# Reading the interface between a minibinder and a DUF3219 protein

The starting design is a 67-residue minibinder that lays its second and third helices against a DUF3219 domain-containing protein from Oceanobacillus.

Target sequence: MEIKINGQIFEGKQVELDEIAGKKQIAFSFDVTSETYHDVTTLLYKNDFQVNIPEKSLSFPAVIQEYSTSTTNLYEKGNTSEFYLKVREK

Starting design: SEEAAVARLAELLHRLQTEELSDAEMDEVFEEVSALHEAYPDSPRVGKLYQQFMEILIKEMVRRQNQ

Modelled complex:
């Protein structure tokens, strides 16, 4: 599933879209490479997102609810890590 | 130099792990760490410290938001 965050395009896996207490939230996993790691982490630290999900016609402002990674070695070229992200509508 | 960047990153990582930084201090550290990584994008030594740093920074920022 394509998920855009501040114009950056992510291929979301295991996507879960919910509405809790009137606010949307989306949880998904995506691949990060040694080449994309810097841009992804700088985006996440800013923690101020406009989420767009074109195939669901969804657009909403959000912040991080949950964040985790499955590997630690993205400083060697050719490596890929899986990130997990849950964001909630502000 | 790359060696100076590695030393500075290690110092900042130690500070992050041993001190309670304010939100403003975390932002300042983030900007310095990011700039050091951009200056040495092909250095595995800089990249390793950057990754360790960003894993801690992002988790701490999320933790503070959830308080």
């Amino acid at each position: 599933m394509e998920i855009k965050i501040n114009g950056q395009i992510f291929e979301g896996k295991q996507v879960e879209l919910d509405e809790i207490a009137g606010k949307k939230q989306i949880a998904f996993s995506f691949d990060v490479t040694s080449e994309t790691y810097h841009d992804v982490t700088t985006l996440l630290y800013k923690n101020d997102f406009q989420v767009n999900i074109p195939e669901k016609s969804l657009s909403f402002p959000a912040v991080i609810q949950e964040y985790s990674t499955s590997t630690t070695n993205l400083y060697e070229k050719g490596n890929t890590s899986e990130f997990y992200l849950k964001v909630r509508e502000k | 130099s790359e060696e100076a960047a590695v030393a500075r990153l290690a110092e900042l990582l130690h500070r992050l792990q041993t001190e309670e930084l304010s939100d403003a201090e975390m932002d300042e550290v983030f900007e310095e760490v990011s700039a050091l990584h951009e200056a040495y994008p092909d250095s595995p030594r800089v990249g390793k410290l950057y990754q360790q740093f960003m894993e801690i920074l992002i988790k701490e920022m999320v933790r503070r938001q959830n308080q």

The binder's helix 2 follows a target helix bearing H38, T42 and Y45. Helix 3 meets that same helix and reaches the neighbouring strands and loops. Every structure and binding effect here is computed, and none is measured.

Each variant alters the current lead, the best design so far, which at first is the starting design. Changes always refer to binder residues.

## Around the target's Y45 and N47

Problem: Does Q65M, late in helix 3, weaken or strengthen binding to the target?

Solution: Neither; predicted binding is steady. The binder's Q65 hydrogen-bonds to the target's N47 and I64 backbone and rests against V63, whereas methionine only grazes N47. Those bonds appear dispensable, but the change is not kept.

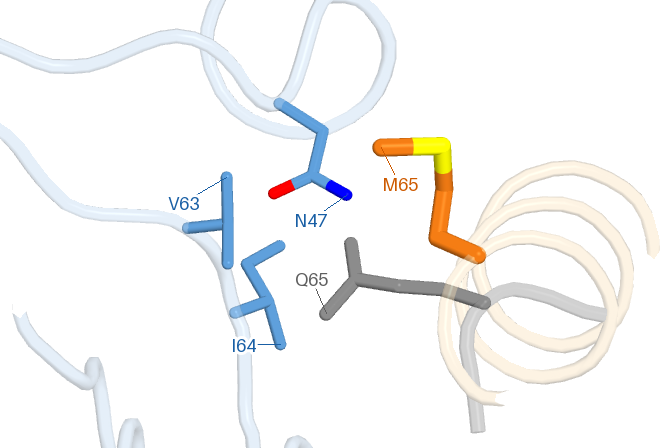
Q65M is shown with the old side chain in gray, the new in orange, and target residues N47, V63 and I64 in blue. Here and below, any dashes link polar atoms that lie close in one sampled model; the discussion ignores those that don't recur across predictions.

Problem: Does D27Y/L57W, spanning helices 2 and 3, weaken binding?

Solution: Yes, the prediction is far weaker. Both new rings lie against the target's Y45, as leucine did, but aspartate's hydrogen bonds to it vanish and the binder's I58 loses touch with it. Crowding is plausible, though neither change is tested alone.

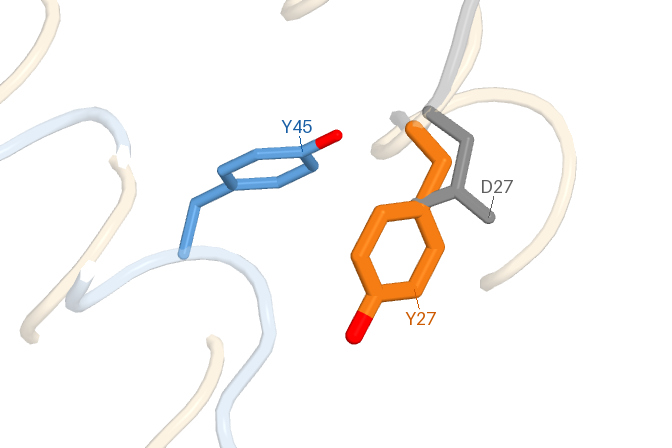
D27Y appears beside the target's Y45.

Problem: How does F30T/E38R, in helix 2, change affinity for the target?

Solution: It probably lowers it, the model says. Phenylalanine covers the target's T42 and Y45, while the smaller threonine hardly reaches Y45. Arginine gives up glutamate's hold on target H38 and finds no lasting partner. Either loss could matter.

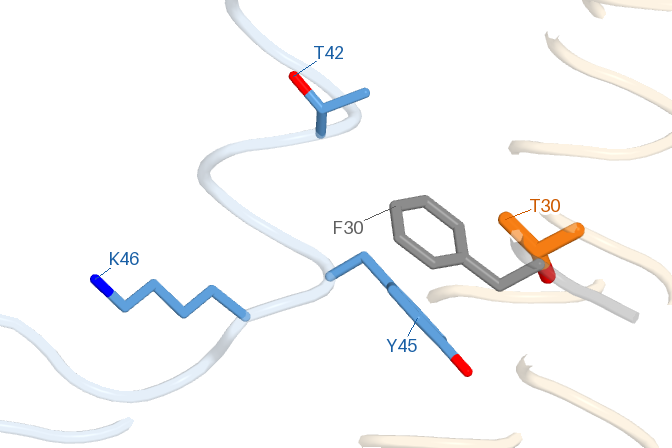
F30T is drawn with target residues T42, Y45 and K46.

Problem: Does D27V/K59T weaken or strengthen binding?

Solution: It weakens predicted binding. Valine only brushes the target's Y45, where aspartate made hydrogen bonds. Binder position 59, in helix 3, skims target Y67 either way, so suspicion falls on D27V, without proof.

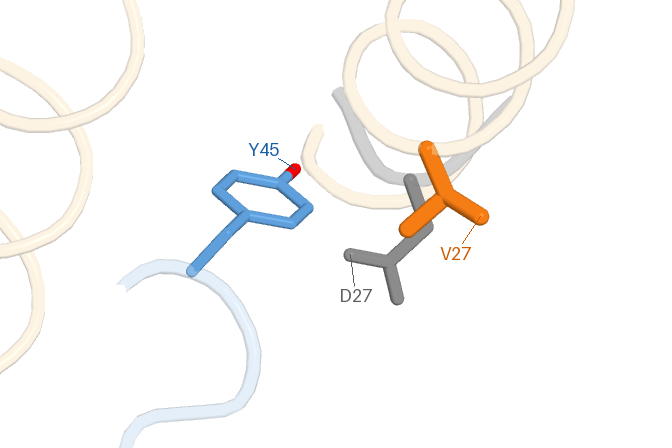
D27V sits next to the target's Y45.

## Along the target helix and the nearby loop

Problem: Does Q51F, in helix 3, weaken binding?

Solution: No, modelled binding looks unaffected. Glutamine hydrogen-bonds to the target's loop backbone at T72 and L74. Phenylalanine instead leans on target Y37 and L74, perhaps repaying the lost bonds with nonpolar contact.

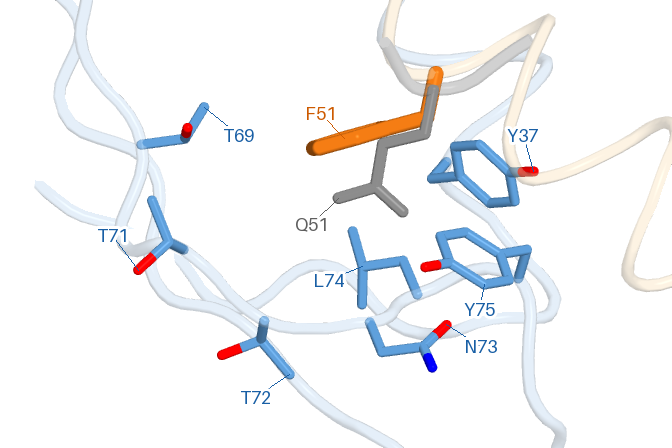
Q51F is shown among target residues including Y37, T72, N73 and L74.

Problem: How does F30L/K48L change affinity?

Solution: It is expected to stay unchanged. Leucine at binder position 30 keeps contact with the target's Y45 but loses T42, while position 48, in helix 3, shifts from target Y75 to N73. In this pairing, at least, a ring at 30 seems optional.

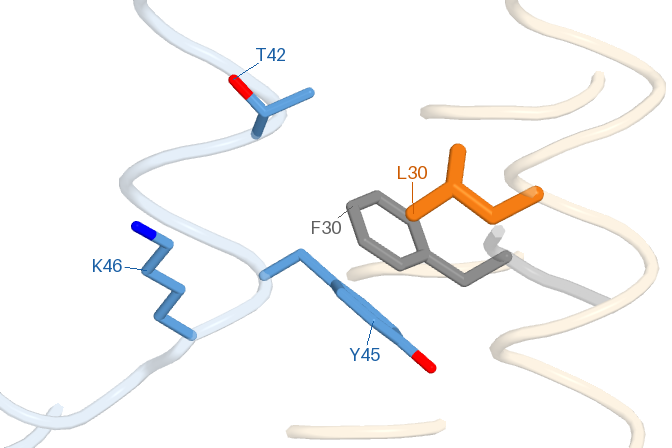
F30L faces the target's T42, Y45 and K46.

Problem: Does S34N, in helix 2, weaken or strengthen binding?

Solution: Neither; the prediction holds level. Asparagine keeps serine's hydrogen bond to the target's H38 and adds one to T42, while the binder's M26 loses its backbone bond to target Y45. An added bond may bring little when water could supply it anyway.

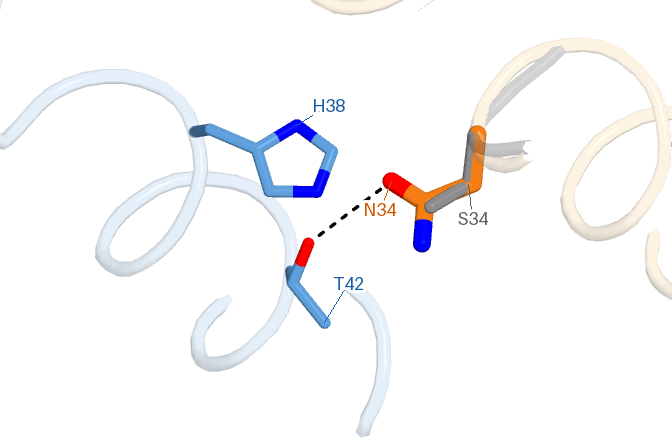
S34N appears with the target's H38 and T42.

Problem: Does Q51R/N66Y, in helix 3, weaken binding?

Solution: No, computed binding stays about the same. Arginine holds on to the target's Y37 but drops glutamine's loop bonds. Tyrosine bonds to the target's Q65 and I64 backbone, where asparagine made only glancing contact. Gain and loss may cancel.

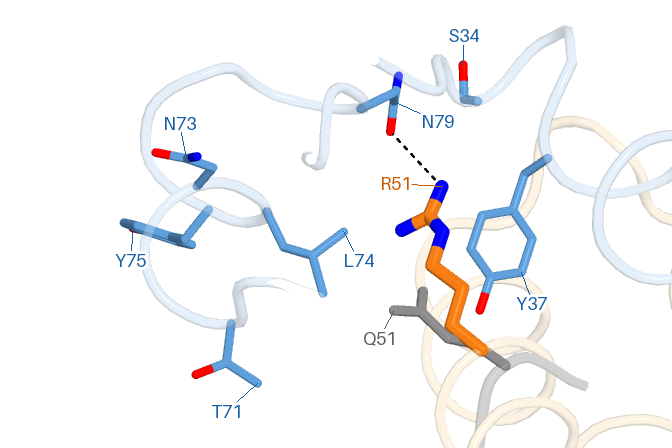
Q51R is drawn near target residues including Y37, N73, L74 and Y75.

Problem: How does L57N change affinity for the target?

Solution: It probably lowers it, by prediction. Both side chains touch the target's Y45, but a polar amide likely suits that ring less well than leucine does. The binder's H37 and E38 also lose contacts with target H38.

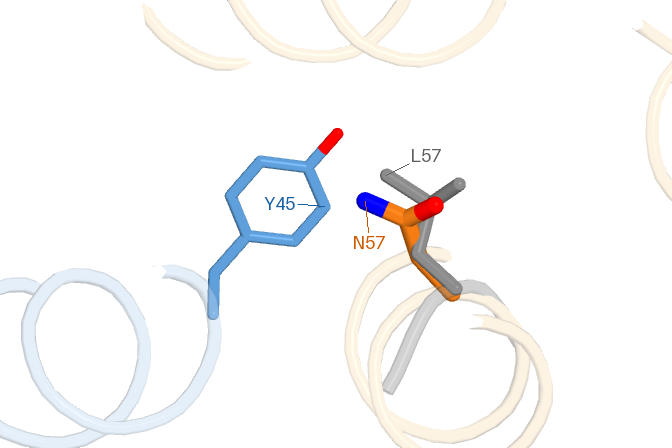
L57N lies beside the target's Y45.

Problem: Does F30I weaken or strengthen binding?

Solution: It sharply weakens modelled binding. Isoleucine retains the target's Y45 and loses T42, just as the tolerated leucine did, so contacts alone do not explain the gap. Isoleucine and threonine both branch next to the backbone, which may fit this helical site poorly.

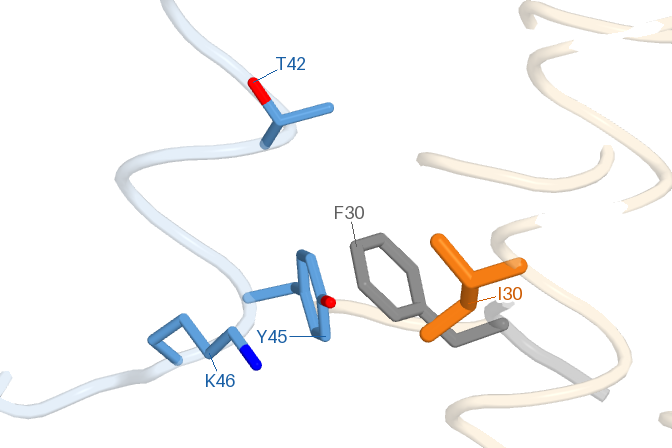
F30I is shown against target residues T42, Y45 and K46.

## Facing the target's Y37, H38 and T41

Problem: Does M54N, midway along helix 3, weaken binding?

Solution: No, it looks unaffected in the model. Methionine rests on the target's T41, while asparagine hydrogen-bonds to both Y37 and T41. Those partners may offset the cost of burying a polar group. The starting design remains the current lead.

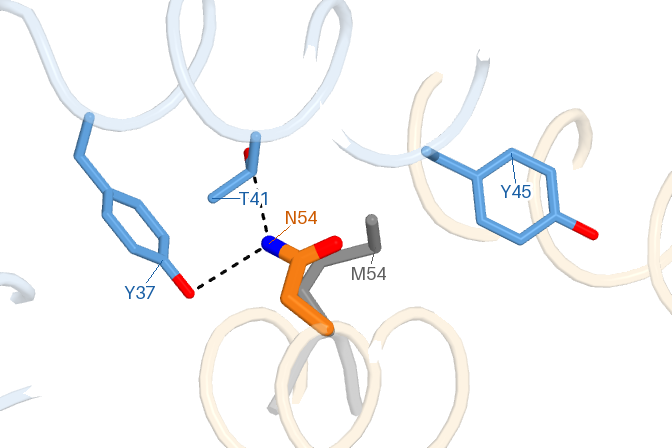
M54N appears with target residues Y37, T41 and Y45.

Problem: How does Y50E, in helix 3, change affinity?

Solution: It is predicted to raise it, and this variant becomes the current lead. Tyrosine lies against the target's Y37 and H38 and bonds to H38 and T41. Glutamate keeps only the H38 bond, so the gain is not obvious from contacts. A carboxylate may simply be a better partner for histidine.

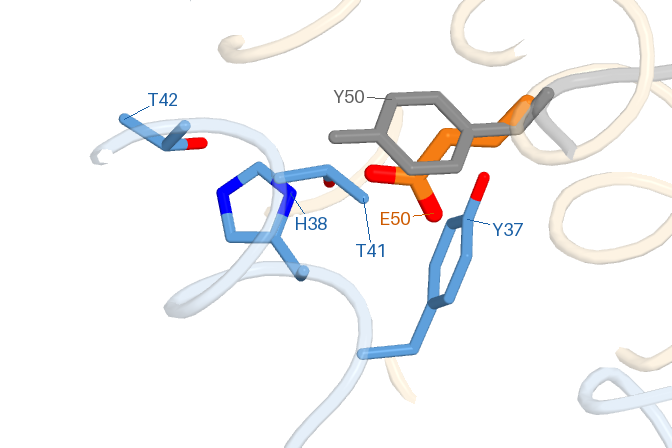
Y50E faces the target's Y37, H38, T41 and T42.

Problem: Does F30M/Q51W weaken or strengthen binding?

Solution: It greatly weakens predicted binding relative to the new lead. Methionine keeps the target's T42 and Y45 but misses K46, which phenylalanine reaches in this lead. Tryptophan trades glutamine's backbone bonds for contact with target L74 and F83, while still touching Y37. The two effects cannot be separated.

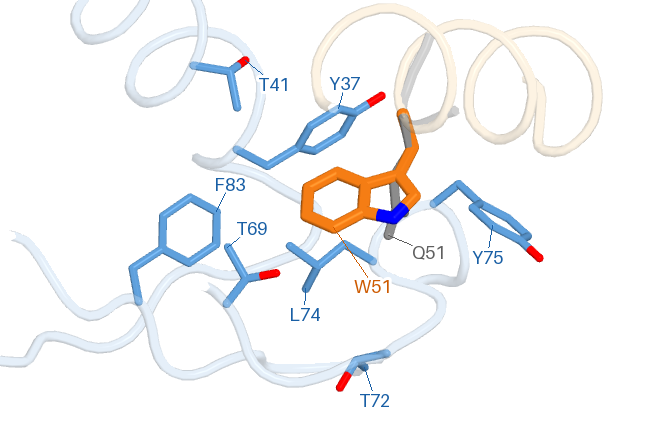
Q51W is drawn among target residues including Y37, T72, L74 and F83.

## Between the target's helix and strands

Problem: Does H37V/E55D, spanning helices 2 and 3, weaken binding?

Solution: No, it strengthens computed binding, and both changes join Y50E in the current lead. Valine touches the target's H38, as histidine did. Glutamate at 55 scarcely met target Y37, but the shorter aspartate hydrogen-bonds to Y67 and T69 on the target's strand. The binder's E38 also regains its bond to target H38, while binder S34 loses its own. The strand bonds are a tempting explanation, though valine may contribute.

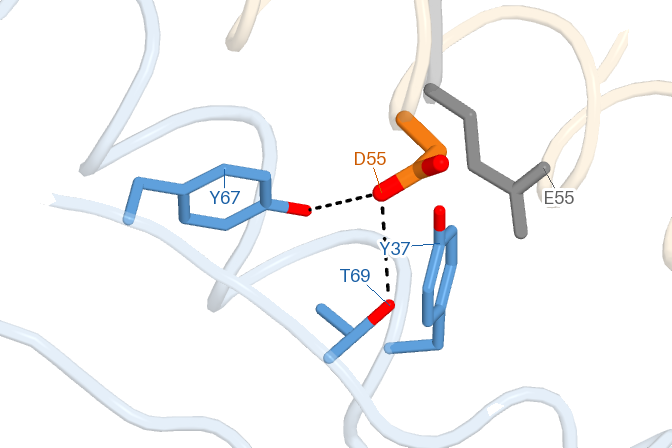
E55D is shown with the target's Y37, Y67 and T69.

Problem: How does E50A change affinity for the target?

Solution: Expected affinity falls steeply. In the current lead, glutamate nestles against the target's Y37 and H38 and bonds to H38. Alanine only skims Y37, suggesting that this position needs the reach and hydrogen bonding that tyrosine also offered.

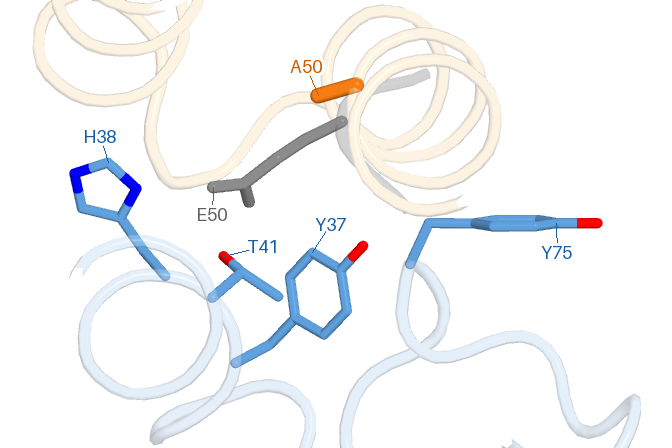
E50A appears near target residues Y37, H38, T41 and Y75.

Problem: Does G47I/I58E, in helix 3, weaken or strengthen binding?

Solution: It weakens it greatly in the model. Isoleucine at 47 settles on the target's L74 and Y75, a loop that glycine hardly reached. But the binder's I58 sat among target T41, L44, Y45 and Y67, and glutamate retains only Y67. A charge in that largely nonpolar patch is the likelier cause, though it is not tested alone.

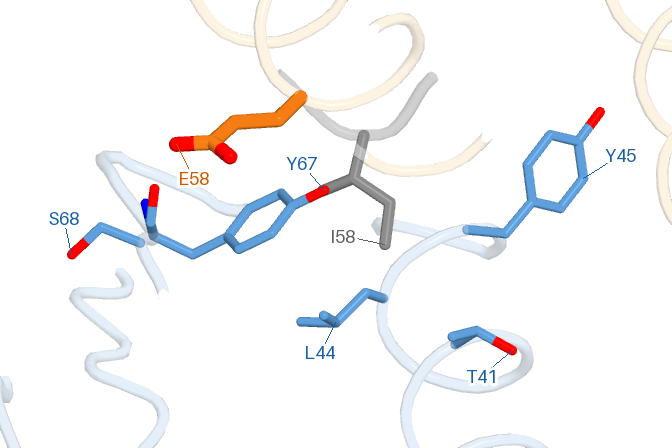
I58E is drawn with target residues T41, L44, Y45, Y67 and S68.

Problem: Does M54F/L57Q weaken binding?

Solution: Yes, by a large predicted margin. Phenylalanine keeps the target's T41 but leaves Y37 for L44 and Y67, possibly intruding on the binder's I58, which loses target T41. Glutamine, like asparagine earlier, puts a polar group where leucine met target Y45. Both may hurt.

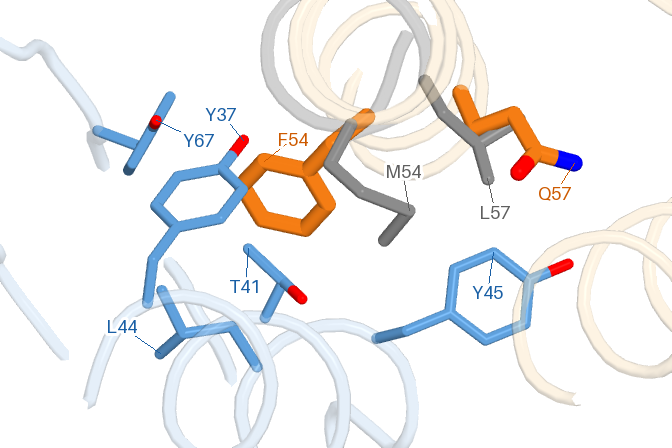
M54F/L57Q is shown with the target's Y37, T41, L44, Y45 and Y67.

## What this target wants from a binder

The best design overall carries H37V/Y50E/E55D. It is predicted to bind far better than the start, and its interface is modelled with confidence.

Final design: SEEAAVARLAELLHRLQTEELSDAEMDEVFEEVSALVEAYPDSPRVGKLEQQFMDILIKEMVRRQNQ

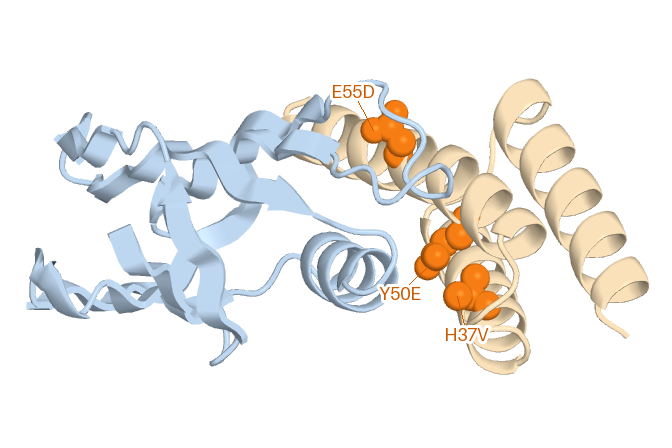
The final complex has the target in pale blue and the binder in pale orange, with side chains changed by H37V/Y50E/E55D as orange spheres.

The predictions favor nonpolar side chains around the target's Y45, supplied by the binder's F30, L57, I58 and M61, with D27 adding a hydrogen bond. At the target's H38 they favor glutamate at binder position 50, accompanied by E38. They also favor the binder pair V37 and D55, with the short acid bonding to target Y67 and T69.

Binder positions 34, 51, 54 and 65 each tolerate a change without benefit, so extra contacts alone promise little. The clearest things to avoid are isoleucine at 30, alanine at 50 and asparagine at 57. Paired changes also caution, less directly, against removing the binder's D27, placing a charge at 58, or crowding the interface with larger rings.